Editing a nanobody against a bacterial monooxygenase

The target is antibiotic biosynthesis monooxygenase from a Dehalococcoidia bacterium.

Target sequence: MIVLIANLKVTEGKGNDVIEAFKEVVPKIRQDPGTVAYNILQAADDPDKITVYEKYENLEALQYHGQTEHFREFGRSTRDLFAGRAEITRYEEVV

Starting nanobody, numbered sequentially rather than by an antibody scheme: DVQLVESGGGLVQPGGSLRLSCAASESISSFILMAWYRQGPGEQRELVAVIYRSGSLSYADSVKGRFTISRDNAKNMVYLLMSNLRPEDTAVYYCNRGTRGPWGQGTQVTVSS

Co-folded model of the target and the binder:
Amino acid sequence: MIVLIANLKVTEGKGNDVIEAFKEVVPKIRQDPGTVAYNILQAADDPDKITVYEKYENLEALQYHGQTEHFREFGRSTRDLFAGRAEITRYEEVV
Amino acid sequence: DVQLVESGGGLVQPGGSLRLSCAASESISSFILMAWYRQGPGEQRELVAVIYRSGSLSYADSVKGRFTISRDNAKNMVYLLMSNLRPEDTAVYYCNRGTRGPWGQGTQVTVSS
Repeated sequence: MIVLIANLKVTEGKGNDVIEAFKEVVPKIRQDPGTVAYNILQAADDPDKITVYEKYENLEALQYHGQTEHFREFGRSTRDLFAGRAEITRYEEVV
Repeated sequence: DVQLVESGGGLVQPGGSLRLSCAASESISSFILMAWYRQGPGEQRELVAVIYRSGSLSYADSVKGRFTISRDNAKNMVYLLMSNLRPEDTAVYYCNRGTRGPWGQGTQVTVSS
């Protein structure tokens, strides 16, 4: 199992717009083969602080996710909602 | 858009075997994965088996040990060998490259005594 933790760099004041965009795409992402989990986390005290928890069966499932049209379209349609690249760390699930 | 045509379904008794075929209209060697899905009467379409480009395989728990996915890149074919079939395997079976593109007509598998 491969786990990603992505801390998004959301443009100030755009956090709720990011959440609405994710609500539209996440059901499609969760249907991608080998996608085990895809959860969007918004900090309780800061609507612009958003983290994505992702889990995949293997590296190819992760690569498939990144190449889907629905994910690429999400990236294009939300470009102005972000102030920079997400900080992404990859983990192996050990327990 | 790739066209995918499923075949090989039929009526079979419990405990029997079938081999499903999926013919692709273009090269499948570059696809990250190919998958089989099934949809039973009144049910949602469910993922059954995945073959990744590397050759890694994944199966739904309900079919592990009974079904085998494989492919032949030279023929642009993906297969599902189904063994020890049960009535609950009755469904229309579809192949796809994940959830991309249009679904084909599928091929009906009916397991009945």

Every structure and binding outcome here is a computational prediction, and none comes from an assay.

Q: Would ordering L33I give me a better binder than the starting design?

A: No, a worse one, by prediction. Binder L33, in CDR1, packs against target P33 and Y64, and with isoleucine there is no reliable pose. Both side chains are greasy, so moving the branch nearer the backbone may spoil the fit.

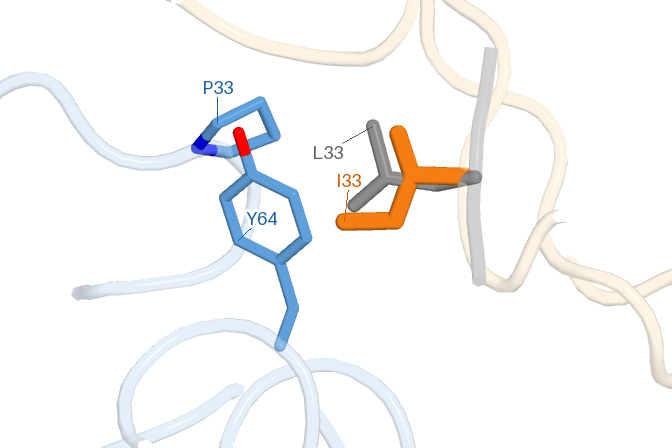
L33I beside target P33 and Y64, with the old side chain gray, the new one orange and target residues blue. These views use one predicted model apiece and draw its polar contacts as dashes; the text counts only contacts that most of the models share.

Q: Would S58Y likely compromise the binder's hold on the target?

A: Yes, the predicted hold weakens. Binder S58, in CDR2, hydrogen bonds to target E57. The tyrosine variant cannot be placed with confidence, perhaps because its hydroxyl sits too far out to replace serine's.

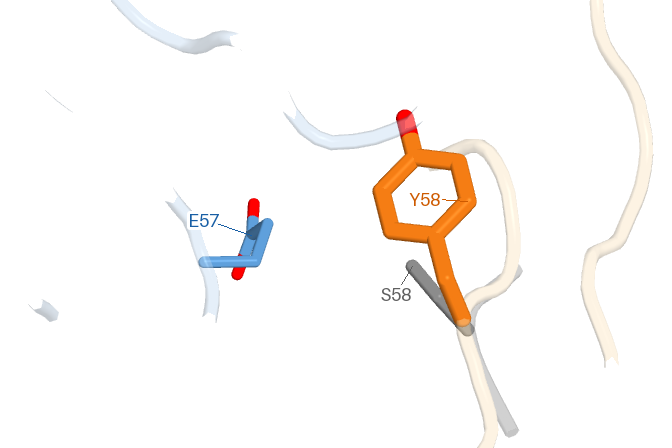
S58Y with target E57.

Q: Does the S54Y variant enhance binding?

A: No, it reduces predicted binding. Binder S54, in CDR2, hydrogen bonds to target E60 through both backbone and side chain. A bulky ring may disrupt that close arrangement, though the variant's pose is too uncertain to tell.

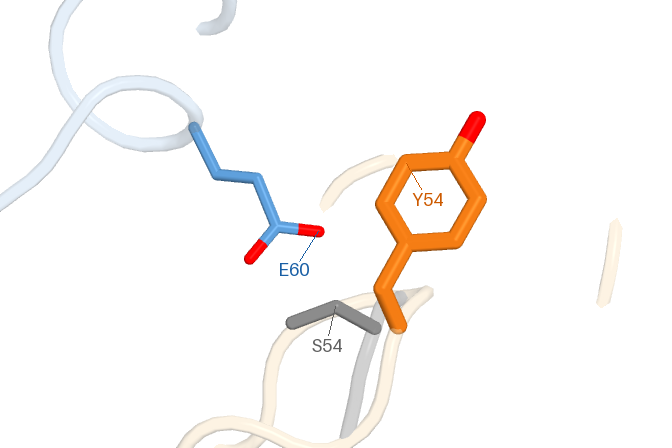
S54Y laid onto the earlier design's pose, with target E60.

Q: Would ordering Y52T get me a better binder?

A: No, it is expected to be worse. Binder Y52, also in CDR2, hydrogen bonds to target E57 and rests against N58, E60 and A61. Threonine gives no dependable pose. It keeps a hydroxyl but presumably lacks the ring's reach and surface.

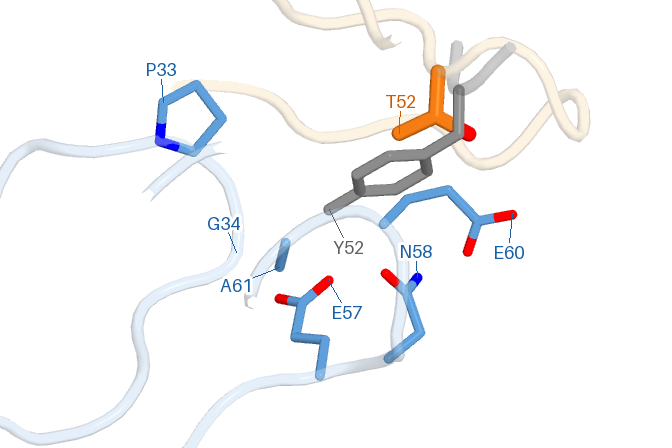
Y52T among target E57, N58, E60 and A61.

Q: Would Y52F likely compromise the hold?

A: Yes, the modelled hold loosens, and the pose becomes uncertain. Phenylalanine keeps the ring but drops the hydroxyl that bonds to target E57, suggesting that packing alone is not enough here.

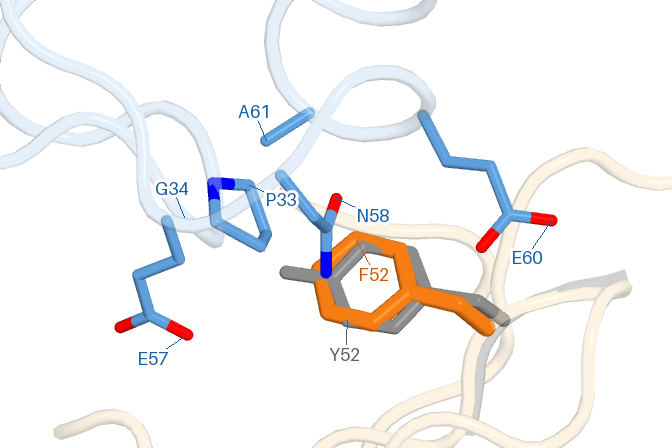
Y52F among target E57, N58, E60 and A61.

Q: Does L33F enhance binding?

A: No, computed binding falls. No trustworthy pose emerges, and an aromatic ring may be too broad for the place leucine fills against target P33 and Y64.

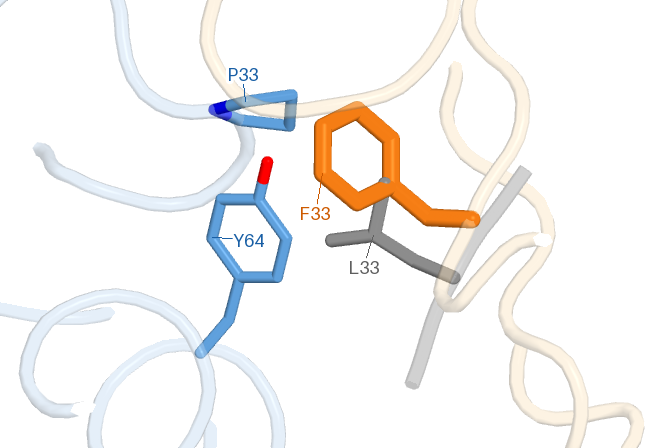
L33F beside target P33 and Y64.

Q: Would ordering L33R give me a better binder?

A: No, the prediction is a worse one, without a settled pose. Arginine brings length and charge to a nonpolar contact with target P33 and Y64, probably a poor match.

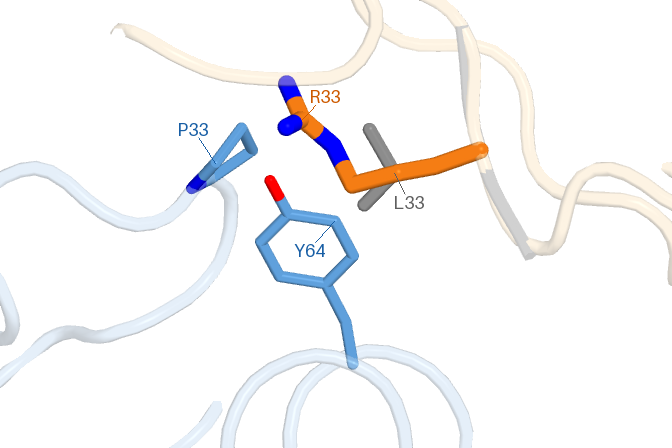
L33R laid onto the earlier design's pose, with target P33 and Y64.

Q: Is Y52K likely to compromise the hold?

A: Yes, a weaker hold is predicted, and the binder's placement is unclear. Lysine could in principle pair with target E57 or E60, but a flexible chain seems no substitute for tyrosine's flat ring and fixed hydroxyl.

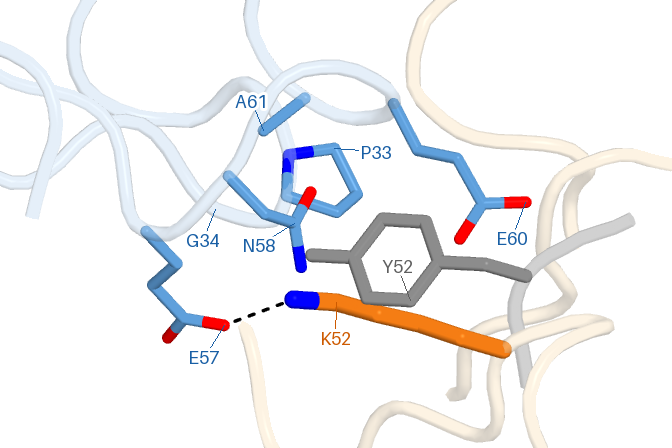
Y52K among target E57, N58, E60 and A61.

Q: Does the L33H variant enhance binding?

A: No, it lowers expected binding and leaves the pose in doubt. Histidine is flat and polar, so it plausibly fits target P33 and Y64 less well than leucine.

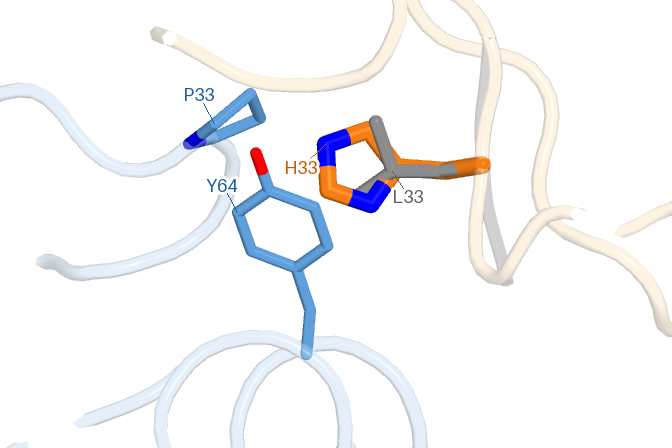
L33H laid onto the earlier design's pose, with target P33 and Y64.

Q: Would ordering R100D give me a better binder?

A: Yes, a far better one by prediction, and it becomes the incumbent. Binder R100, in CDR3, only grazes target Y64 and Q67, whereas aspartate hydrogen bonds to the backbone of target E69. That residue lies at the start of a helix, where exposed backbone NH groups often welcome a short, negative side chain. The loop's other contacts shift too: binder T99 gains a hydrogen bond to target D32, while binder R97 loses its backbone bond to target Y64.

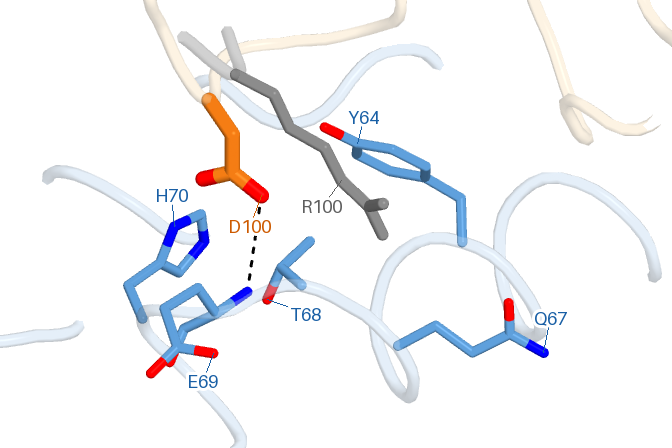
R100D near target Y64, Q67, E69 and H70.

Q: Would L33P likely compromise the incumbent's hold?

A: Yes, the predicted loss is large, with no credible pose. Proline gives up leucine's reach toward target P33 and Y64, and it may also distort the binder's backbone.

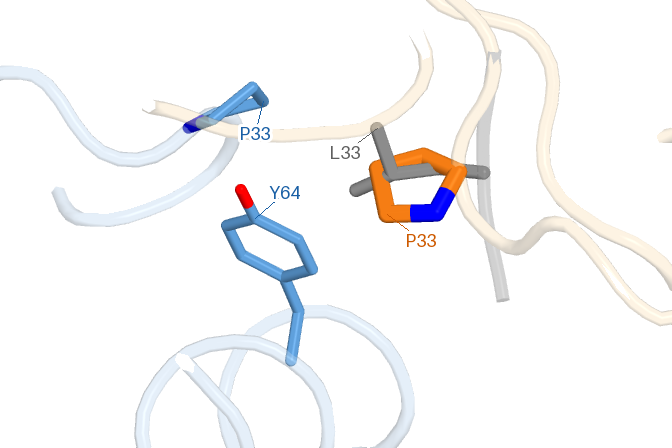
L33P laid onto the earlier design's pose, with target P33 and Y64.

Q: Does S58K enhance binding?

A: No, modelled binding drops. Lysine replaces serine's hydrogen bond to target E57 with packing and a salt bridge to the same residue, so the contacts do not explain the loss. As with tyrosine, a larger side chain may simply suit this spot less well.

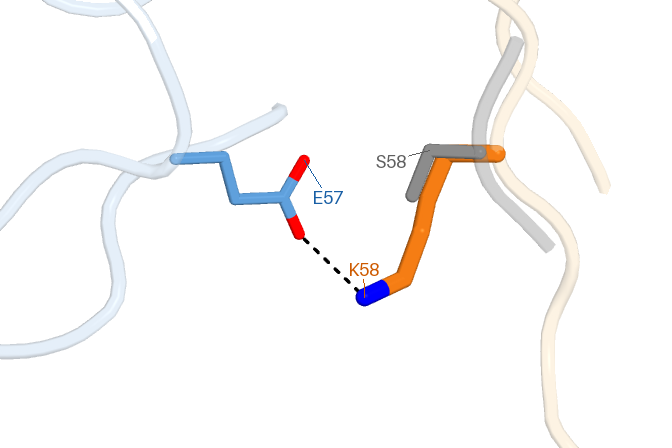
S58K with target E57.

Q: Now that the incumbent carries R100D, would ordering Y52F give me a better binder?

A: No, a much worse one is predicted. Phenylalanine still lies against target E60 and A61, but the bond to E57 and the packing on N58 disappear. Binder R53 also loses its backbone hydrogen bond to target E60, so the tyrosine hydroxyl appears to help seat the surrounding loop.

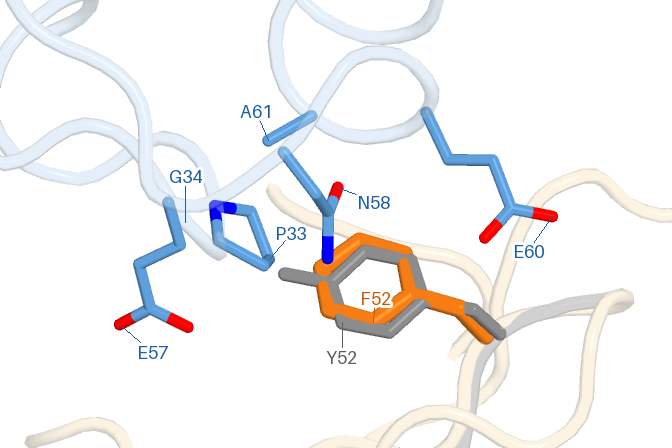
Y52F with target E57, N58, E60 and A61.

Q: Would R97K likely compromise the hold?

A: Unlikely; the hold is predicted to tighten, and this step gives the new incumbent. At this CDR3 position, arginine and lysine alike only brush target Y64. The difference shows at binder T99, which now packs against target P33. The effect is probably indirect, with the slimmer lysine perhaps letting the loop settle.

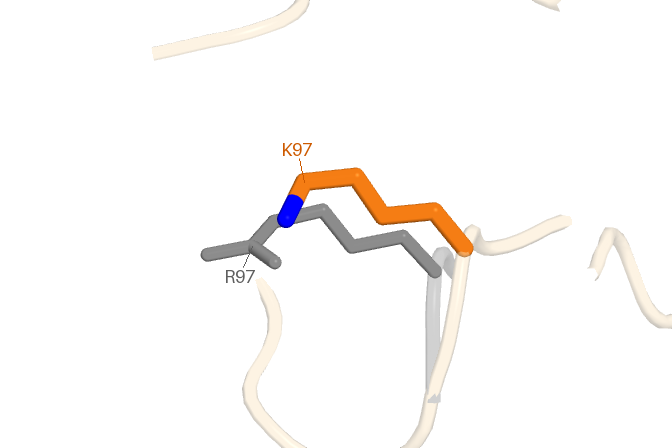
R97K, with no target residue close enough to draw.

Q: Does the T99N variant enhance binding?

A: Yes, it improves computed binding and is carried forward. Binder T99, in CDR3, packs on target P33 and makes a backbone hydrogen bond to Y64. Asparagine keeps both, and also packs against target D32 and Y64 and hydrogen bonds to them and to the backbone of Q31. Its amide can both donate and accept hydrogen bonds, which likely suits this mix of partners.

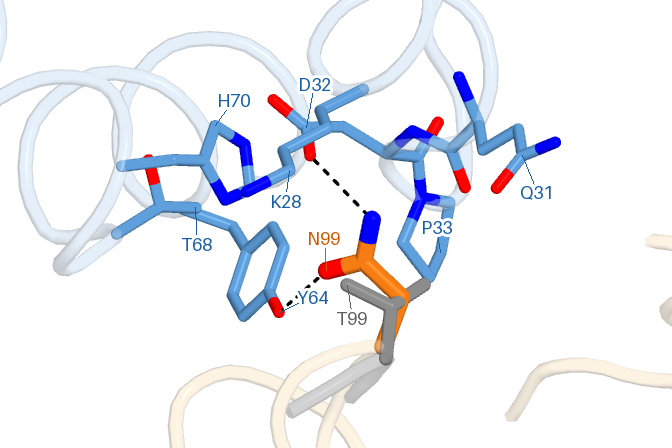
T99N among target Q31, D32, P33 and Y64.

Q: Would ordering N99D give me a better binder than I have now?

A: No, it is expected to be far worse. Aspartate keeps none of asparagine's contacts steadily, and binder I32, in CDR1, loses its packing on target Q67. The shape is nearly the same, so the likely causes are the missing donor and a negative charge facing target D32.

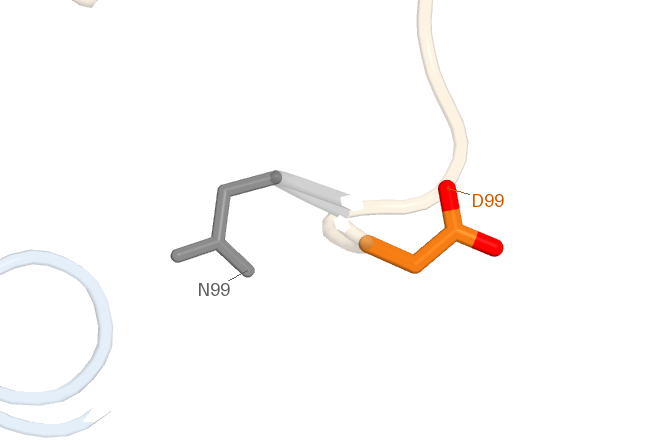
N99D with the old binder laid onto the new pose and no target residue close enough to draw.

Q: Would L33F likely compromise the hold of the current incumbent?

A: Yes, severely, according to the prediction. Phenylalanine packs on target P33 and Y64 as leucine does, but binder I32 comes away from target Q67. The larger ring may keep its own contacts at its neighbor's expense.

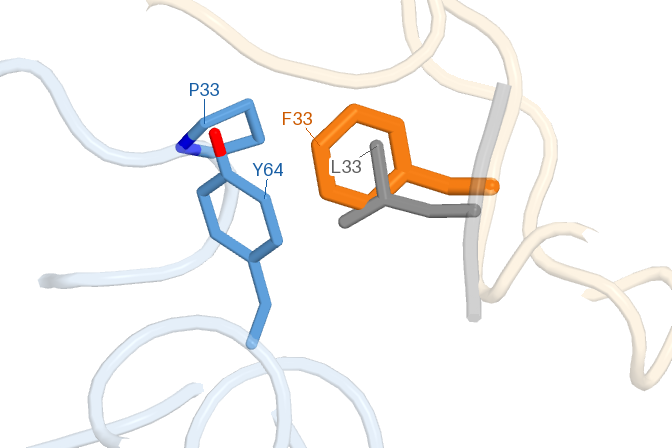
L33F against target P33 and Y64.

The best design overall is R97K/T99N/R100D. It has a confidently modelled interface and is predicted to bind far better than the starting nanobody.

Final sequence: DVQLVESGGGLVQPGGSLRLSCAASESISSFILMAWYRQGPGEQRELVAVIYRSGSLSYADSVKGRFTISRDNAKNMVYLLMSNLRPEDTAVYYCNKGNDGPWGQGTQVTVSS

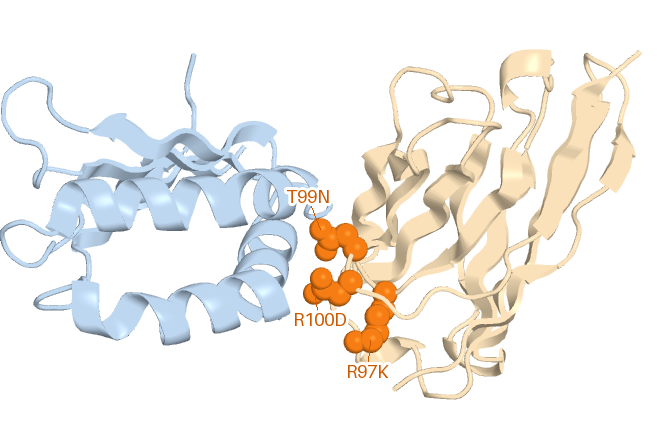
The whole final complex, with the target pale blue, the binder pale orange and side chains that differ from the start as orange spheres.

So what does this target want? The predictions favor a well-fitted nonpolar center with precise hydrogen bonds around it. Binder L33 packs on target P33 and Y64, and every replacement tried fares worse, whether hydrophobic, polar or charged. Binder I32 and framework L47, neither of them edited, extend that packing.

Along target E57 and E60, the predictions favor tyrosine at binder position 52, with both ring and hydroxyl, and small serines at 54 and 58, supported by the backbone of binder R53. They go against adding bulk at those serines, and against lysine at 52 or 58 despite the nearby acids.

In CDR3, they favor lysine over arginine at 97, a neutral amide at 99 facing target Q31, D32 and Y64, and aspartate at 100, which hydrogen bonds to target H70 in the final model. Placement of that charge matters: aspartate brings a large predicted gain at 100 and a large predicted loss at 99.